Designing a minibinder against a YbaB/EbfC family protein

The target was a YbaB/EbfC family DNA-binding protein from Auraticoccus.

Target sequence: MTQPSSAGPGARPVDSDLDHQIAQLRRRREEVDRELDEHRRSLAATLDALRTVRGRGSAEDEAVVVEVDAQNRLLDLQLDPRALRLGSIAQLRTAILVAARAASEDAAAQLAEAGARESARADPVAALLERMPEVSELVGPDLLRTPEPSPGPDPEPAEPPRPDNPFE

Starting binder: SRLEELERTAEEFRRRFRRFAAGTGGSGEERAFLADLARRIPHFEAAVQLYRYLDDELERLERRRR

Here is the predicted structure of the unmutated complex.
């Protein structure tokens, strides 16, 4: 059924048409907001894995145990009294280094598992952007590109990583 | 406002990503993890820009309705 939805002569747009446009945009904004919340929670969980991963490694039948964080900072070193009977300080030193390497490999494996879990999930924001392809002119191709590192090499050496203060 | 919260959240994600990227070693698993984040953060930022566009359009139409 087609009726001309013409405004009368000299009339402004019909209020019900404008109200429908506003209602449609509000529904779209709510949809985008829900997808943003889902993506925000997923990104936050991924970033929180970097703070919560603890790699564990051992040597000499668990006589030496090392734990490290995601940045390979030493969190704990446990030495069973059997470690004192390894025969030399050199053997104990080697055991600690072996345990630390194993701890670093365990931390990296946990990060890889967390990343694989998030990669297997549907990306709700990408799906949203595909449903609105006209948005690419709004956001531009540069915004959708991978962030680049700081421009140009800085001849100064990089500062040591600063500890994250959990109370900041 | 909700838009300001989303923009602050996007800035925080990028800041946290840069901090970890600067301190992370070069294992293949660590690089893959960071590459996934480097892809997903701009997608979040693009969606925040879409939210901003819808906000602006709503404000424009609501002014016309008055």
């Amino acid at each position: 059924m087609t009726q001309p939805s013409s405004a009368g002569p000299g009339a402004r747009p019909v209020d019900s048409d404008l109200d429908h446009q506003i209602a449609q945009l509000r529904r779209r904004r709510e949809e985008v907001d829900r997808e943003l919340d889902e993506h925000r929670r997923s990104l936050a969980a991924t970033l929180d894995a970097l703070r919560t991963v603890r790699g564990r490694g051992s040597a000499e039948d668990e006589a030496v145990v090392v734990e490290v964080d995601a940045q390979n900072r030493l969190l704990d070193l446990q030495l069973d009294p059997r470690a004192l009977r390894l025969g030399s300080i050199a053997q104990l030193r080697t055991a600690i280094l072996v345990a630390a390497r194993a701890a670093s490999e365990d931390a990296a494996a946990q990060l890889a598992e967390a990343g694989a879990r998030e990669s297997a999930r549907a990306d709700p924001v990408a799906a949203l952007l595909e449903r609105m392809p006209e948005v690419s002119e709004l956001v531009g191709p540069d915004l959708l590109r991978t962030p680049e590192p700081s421009p140009g090499p800085d001849p100064e050496p990089a500062e040591p990583p600063r500890p994250d203060n959990p109370f900041e | 406002s909700r838009l300001e919260e989303l923009e602050r959240t996007a800035e925080e994600f990028r800041r946290r990503f840069r901090r970890f990227a600067a301190g992370t070693g070069g294992s293949g698993e660590e690089r893959a993890f960071l590459a996934d984040l480097a892809r997903r953060i701009p997608h979040f930022e693009a969606a925040v820009q879409l939210y901003r566009y819808l906000d602006d359009e709503l404000e424009r139409l609501e002014r016309r309705r008055r």

All structures and binding effects here were predicted by a model, and none should be taken as an experimental result.

Design 1. Ile41Leu + Asp55Thr + Glu62Asp, all in the binder's second helix, left predicted affinity about level. Leu41 only grazed target Leu43, Thr55 replaced a salt bridge to target Arg29 with a hydrogen bond, and the shorter Asp62 lost the salt bridge to target Arg26 and most contact with Ile22. The starting binder was kept.

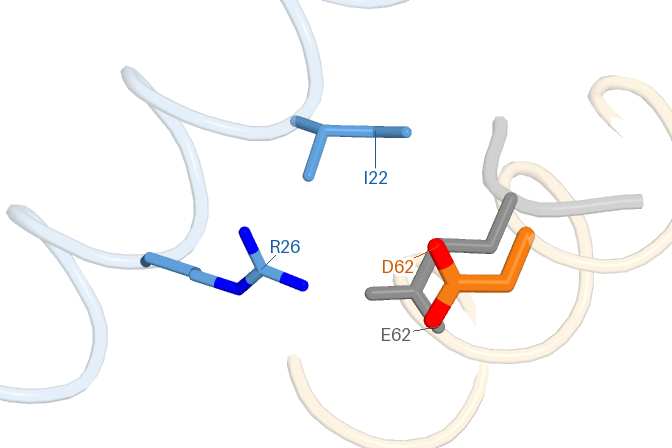
Glu62Asp beside target Ile22 and Arg26, with the old side chain in gray, the new one in orange and target residues in blue. In every panel, a dashed line is a polar contact in that particular model; the description keeps to bonds found in a majority of the models.

Design 2. Arg40Gln made no real difference to computed binding. In the second helix, the arginine had hydrogen-bonded to target Ser42 and Thr46 and rested against target Leu43. Glutamine instead bonded to target His39 and lay against Glu118, apparently an even trade, and was not retained.

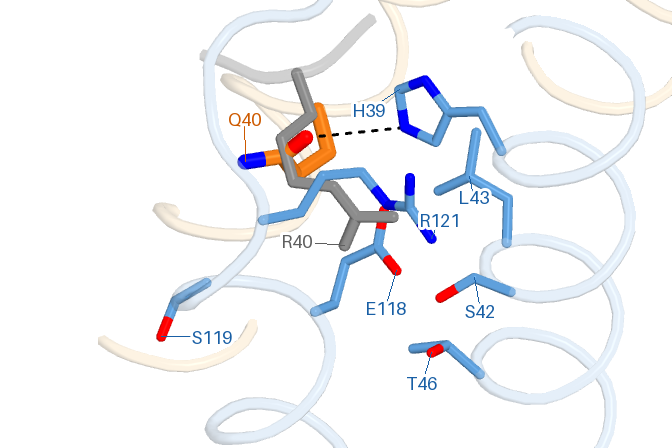
Arg40Gln with target His39, Ser42, Leu43, Thr46 and Glu118.

Design 3. The predicted effect of Glu30Ala was neutral. This second-helix glutamate only brushed target Ala70, Asn72 and Leu111, and alanine was just as distant from Ala108 and Leu111. There was probably little to lose, and Glu30 stayed.

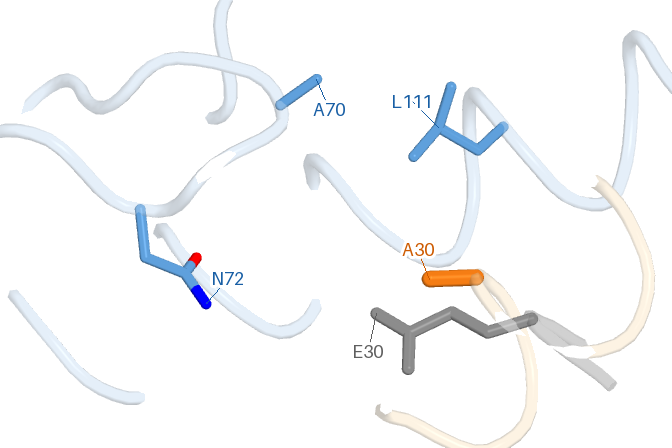
Glu30Ala near target Ala70, Asn72 and Leu111.

Design 4. With Pro42Ser, predicted affinity rose. The proline, within the second helix, had sat against target Leu144 and Pro147, whereas serine hardly reached Leu143 and Pro147, so the local contacts do not explain the gain. Elsewhere, binder Arg19 gained a backbone hydrogen bond to target Gln71 and binder Phe20 met target Leu111, while binder Glu29 and Leu37 lost packing. Proline cannot donate a helical backbone hydrogen bond, and replacing it may have let the helix settle differently. This became the best design so far.

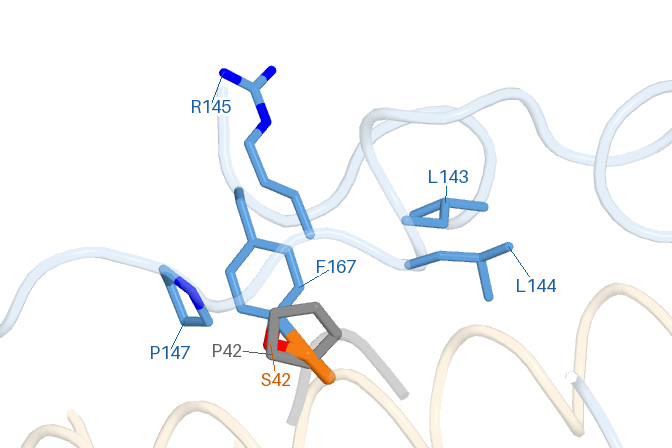
Pro42Ser with target Leu143, Leu144 and Pro147.

Design 5. Arg60Tyr left computed binding where it was. Neither side chain made lasting contact with the target from this site late in the second helix, which probably explains the indifference. Design 4 remained the base.

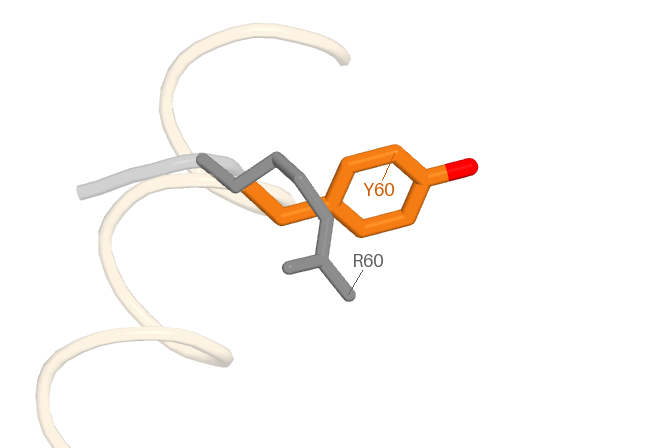
Arg60Tyr, with no target residue close enough to be drawn.

Design 6. Predicted affinity held steady with Tyr51Phe. Both rings lay between the second helix and target Arg29, Val32, Asp33 and Leu36, suggesting that the hydroxyl added little to this packing. Tyrosine was kept.

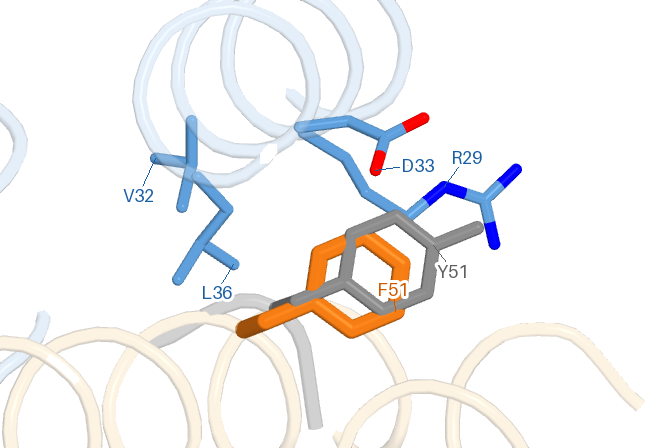
Tyr51Phe against target Arg29, Val32, Asp33 and Leu36.

Design 7. Arg18Val + Gly23Phe + Leu58Phe had a neutral predicted effect. In the first helix, Val18 gave up faint contacts with the target's tail, and Phe23 reached target Gln71. In the second, Phe58 kept the leucine's contacts with target Ile22, Arg26 and Arg29 but not Leu25, and binder Glu62 lost its salt bridge. Gains and losses may have cancelled, and none of these substitutions was carried forward.

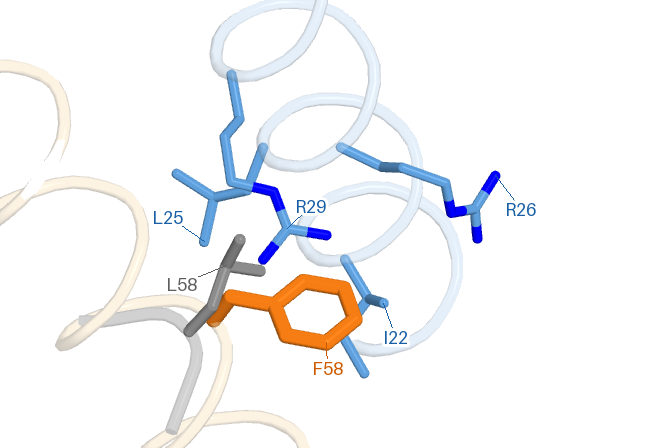
Leu58Phe with target Ile22, Leu25, Arg26 and Arg29.

Design 8. Computed binding barely moved with Tyr51Met. Methionine covered the same patch as tyrosine, from target Arg29 to Leu36. Together with the phenylalanine result, this suggested that a large, mostly nonpolar side chain was enough, aromatic or not. Design 4 was still the best design so far.

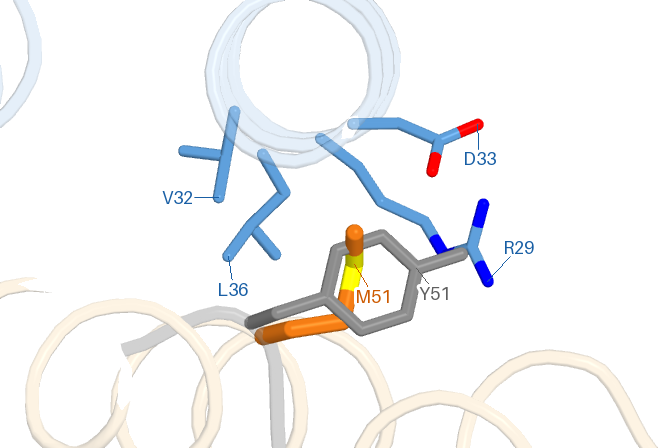
Tyr51Met against target Arg29, Val32, Asp33 and Leu36.

Design 9. Gly26Arg + Arg40Pro + His43Leu sent computed binding up. Position 26, in the loop between the binder's helices, had no stable target contact before or after. Pro40 gave up the arginine's hydrogen bond to target Ser42 and the salt bridge it made to Glu118 in design 4, but kept a backbone hydrogen bond to target His39 and nestled against Glu118 and Ser119. The binder's new Leu43 lost the histidine's hydrogen bond to target Asp123 and lay across Ala122 as well as Ala126, small nonpolar residues that suit a leucine.

Binder Arg39 also gained a hydrogen bond to the backbone of target Ser119. A closer fit along this target helix is a plausible reason for the gain, though no single substitution can be credited. All three were carried forward in the new best design so far.

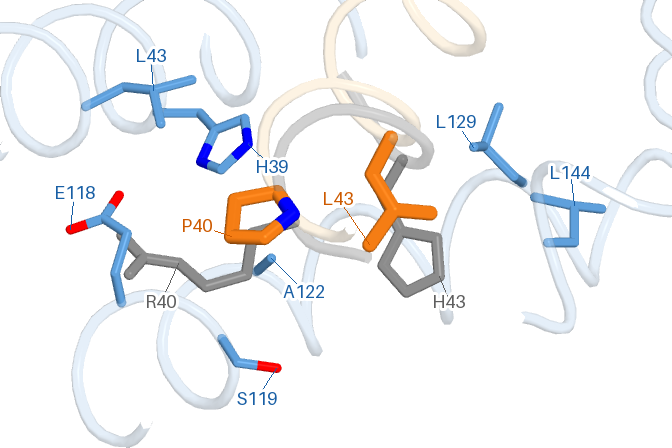
Arg40Pro + His43Leu with target His39, Glu118, Ser119 and Ala122.

Design 10. Predicted affinity fell with Ala47Gly. In the middle of the second helix, the alanine's methyl group had pressed against target Leu36, while glycine only skimmed Val32, Leu36 and Val125. Glycine removes nonpolar surface and tends to destabilize helices, and either could have contributed. Ala47 was kept.

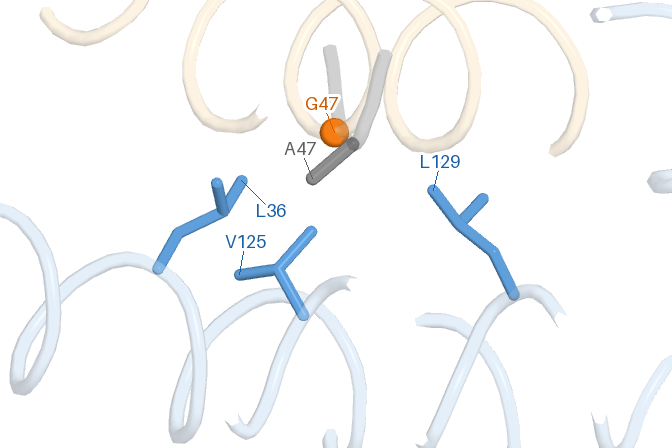
Ala47Gly with target Leu36, Val125 and Leu129.

Design 11. For Ala47Gly + Tyr53Leu + Arg64Tyr, the predicted effect was negative. Gly47 again lost its hold on target Leu36, as did binder Tyr51. Further along the helix, Leu53 lost the tyrosine's contacts with target Glu134 and Leu138, while Tyr64 gained packing against target Leu18. The glycine was the likeliest cause, since it had lowered predicted affinity alone. Design 9 remained the base.

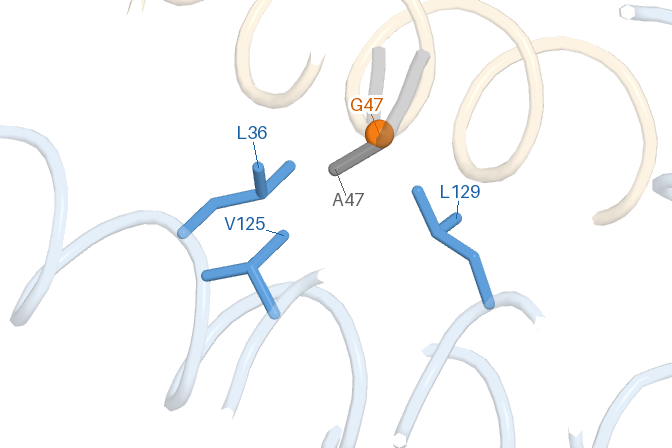
Ala47Gly near target Leu36, Val125 and Leu129.

Design 12. Arg26Asp + Ala47Gly + Gln49Arg left predicted affinity roughly unchanged. The binder's loop position 26 still had no lasting partner, and Arg49 only brushed target Leu138 and Val139, where glutamine had rested on Val139. Binder positions 47, 48 and 51 all lost packing with target Leu36, although binder Arg39 gained a hydrogen bond to the backbone of target Leu143. The contacts do not clearly explain why glycine was tolerated here, so its predicted cost seems to depend on context. Nothing was carried forward.

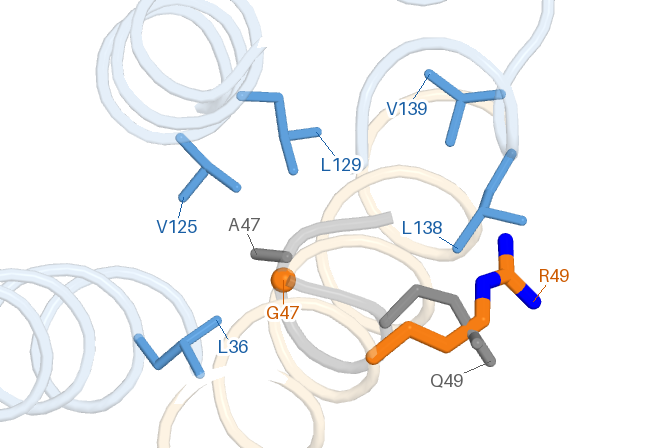
Ala47Gly + Gln49Arg with target Leu36, Val125, Leu129, Leu138 and Val139.

Design 13. Computed binding went down with Gln49Ser + Leu54Asn + Leu61Phe, all in the second helix. Ser49 no longer reached target Val139. Asn54 stayed against target Arg28 and hydrogen-bonded to the backbone of Leu25, but lost the leucine's packing with Arg29. Phe61 added target Leu25 to its existing neighbors Leu18, Gln21 and Ile22, and far away, binder Phe20 let go of target Ala70 and Gln71. A polar group replacing leucine may have been costly, but the substitutions were not separated, and all were dropped.

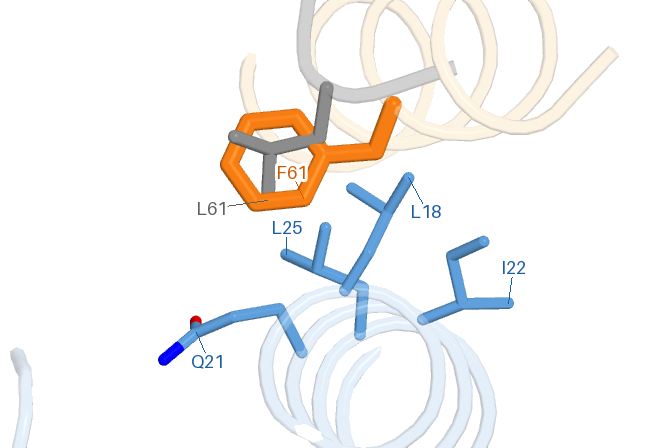
Leu61Phe with target Leu18, Gln21, Ile22 and Leu25.

Design 14. Glu62Gln was neutral for predicted affinity. Removing the charge broke the salt bridge to target Arg26 and loosened contact with Ile22. As in design 1, the loss was tolerated, perhaps because water competes well for charges near the end of the helix. Glu62 stayed.

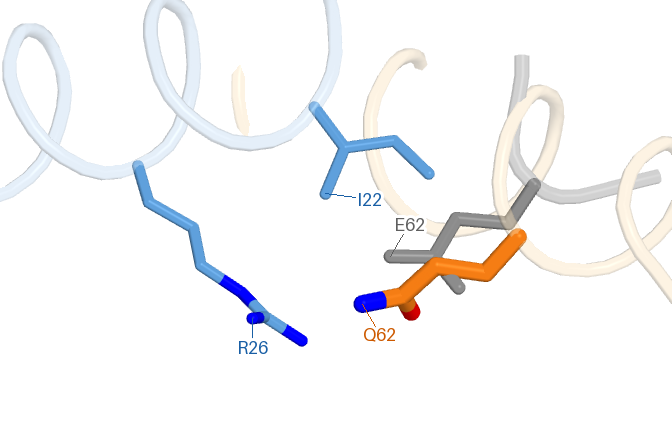
Glu62Gln beside target Ile22 and Arg26.

Design 15. Arg64Tyr, now alone, did not shift computed binding appreciably. Near the binder's C-terminus, the ring settled against target Leu18, which arginine had only grazed, while binder Leu61 lost contact with target Gln21. The added nonpolar contact brought no net predicted benefit and was not adopted.

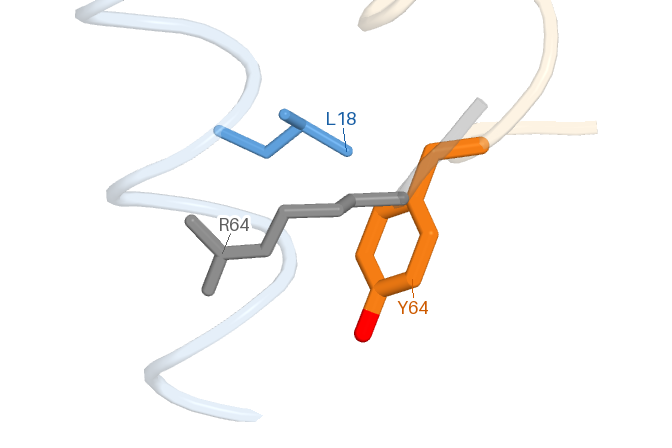
Arg64Tyr next to target Leu18.

Design 16. Ala35Leu + Glu57Asn + Arg65His produced no clear change in predicted affinity. Along the second helix, Leu35 reached target Thr146, while Asn57 drew back from target Leu25. His65 kept contact with target Leu18 and Ile22, exchanged the salt bridge to Asp19 for a hydrogen bond, and removed a positive charge near target Arg26. These trades may have balanced, and design 9 was kept.

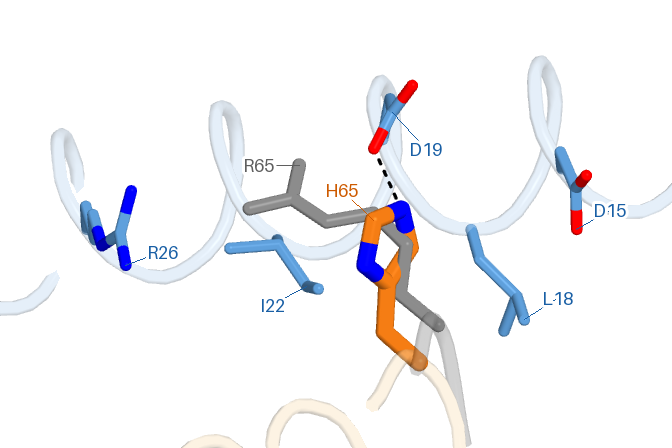
Arg65His with target Leu18, Asp19, Ile22 and Arg26.

Design 17. Tyr53Leu by itself left computed binding about the same. The shorter leucine scarcely reached target Glu134 and Leu138, which the ring had lain against. Those contacts appeared dispensable, further implicating the glycine in design 11. The substitution was not retained.

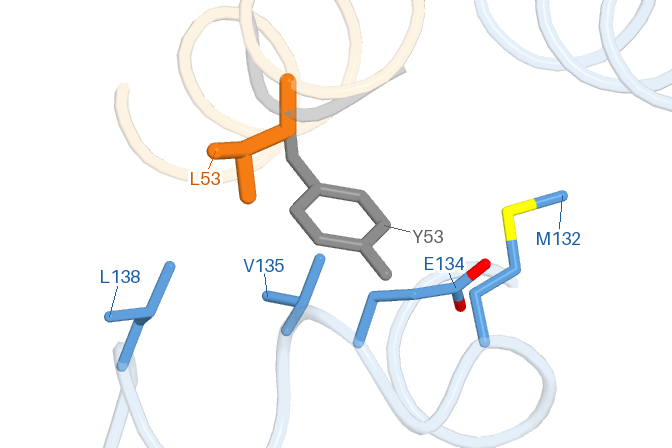
Tyr53Leu with target Met132, Glu134, Val135 and Leu138.

Design 18. The predicted effect of Arg65Lys was negligible. At the end of the second helix, lysine preserved the salt bridge to target Asp19 and the contact with Leu18. It lost Ile22 but also avoided the like charge of target Arg26, possibly an even exchange. Arg65 stayed.

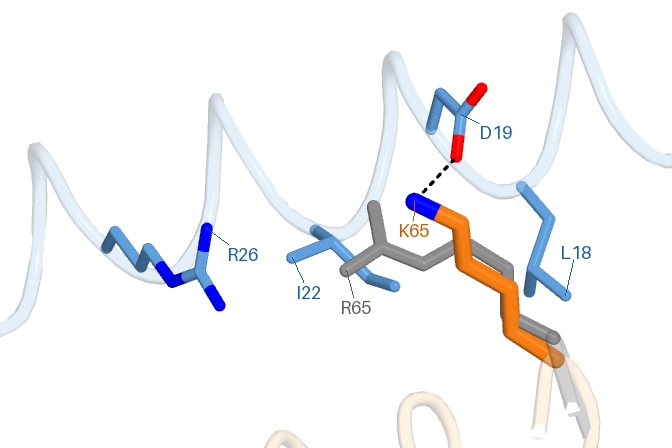
Arg65Lys with target Leu18, Asp19, Ile22 and Arg26.

Design 19. With Leu61Val, predicted affinity stayed level. The smaller side chain still met target Gln21 and Ile22 but lost Leu18, suggesting some slack at this end of the second helix. Leucine was kept.

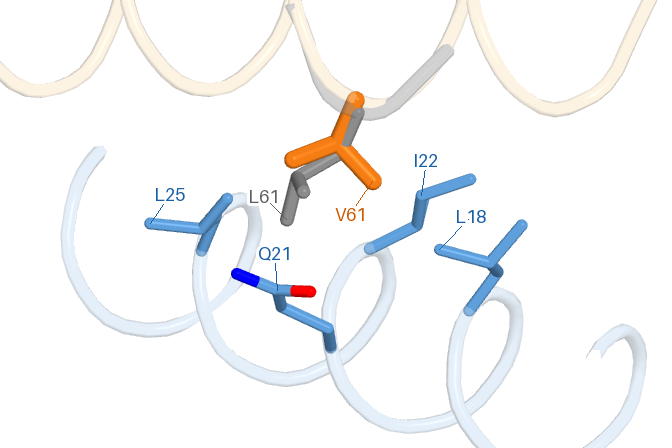
Leu61Val with target Leu18, Gln21, Ile22 and Leu25.

The best design overall was design 9, carrying Gly26Arg + Arg40Pro + Pro42Ser + His43Leu. Its predicted affinity was far above that of the starting binder, and its interface was modelled with confidence.

Final binder: SRLEELERTAEEFRRRFRRFAAGTGRSGEERAFLADLARPISLFEAAVQLYRYLDDELERLERRRR

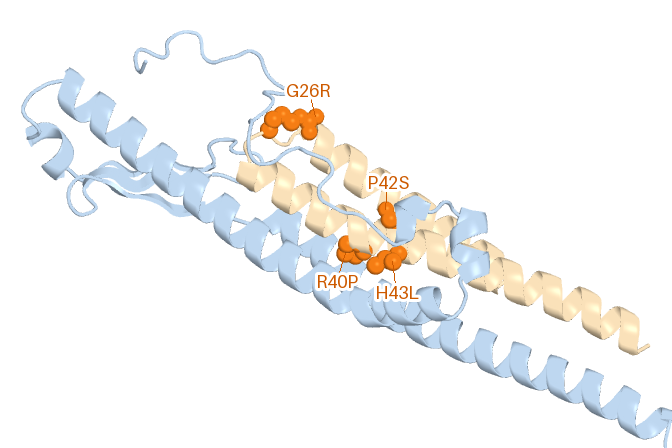
The final complex, with the target in pale blue, the binder in pale orange and the side chains that differ from the start as orange spheres.

For this target, the predictions favor a long helix with a largely nonpolar face laid along target residues 18 to 47. Binder Phe44, Ala47, Val48 and Tyr51 gathered around target Leu36, and Leu54, Leu58 and Leu61 continued the stripe toward Leu18. Binder Phe13, Phe20 and Phe33 covered the region around target Leu47 and Leu50, while Leu50 of the binder reached target Val32, Leu129, Met132 and Val135. Binder Arg2, Arg16 and Arg39 paired with target Asp33 and Asp37, Asp48, and Asp123, respectively. Several of these positions were never varied, so their importance rests on modelled contacts alone.

The predictions favor serine over proline at binder position 42, and Pro40 with Leu43 facing target Glu118 to Ala126, though that pair arrived together with the loop's Arg26. They favor keeping alanine at 47 and accept tyrosine, phenylalanine or methionine at 51. They argue against glycine at 47, despite one combination that tolerated it, and more tentatively against a small residue at 49 combined with a polar one at 54. Changes to the C-terminal salt bridges and extra bulk at position 64 offered no predicted gain.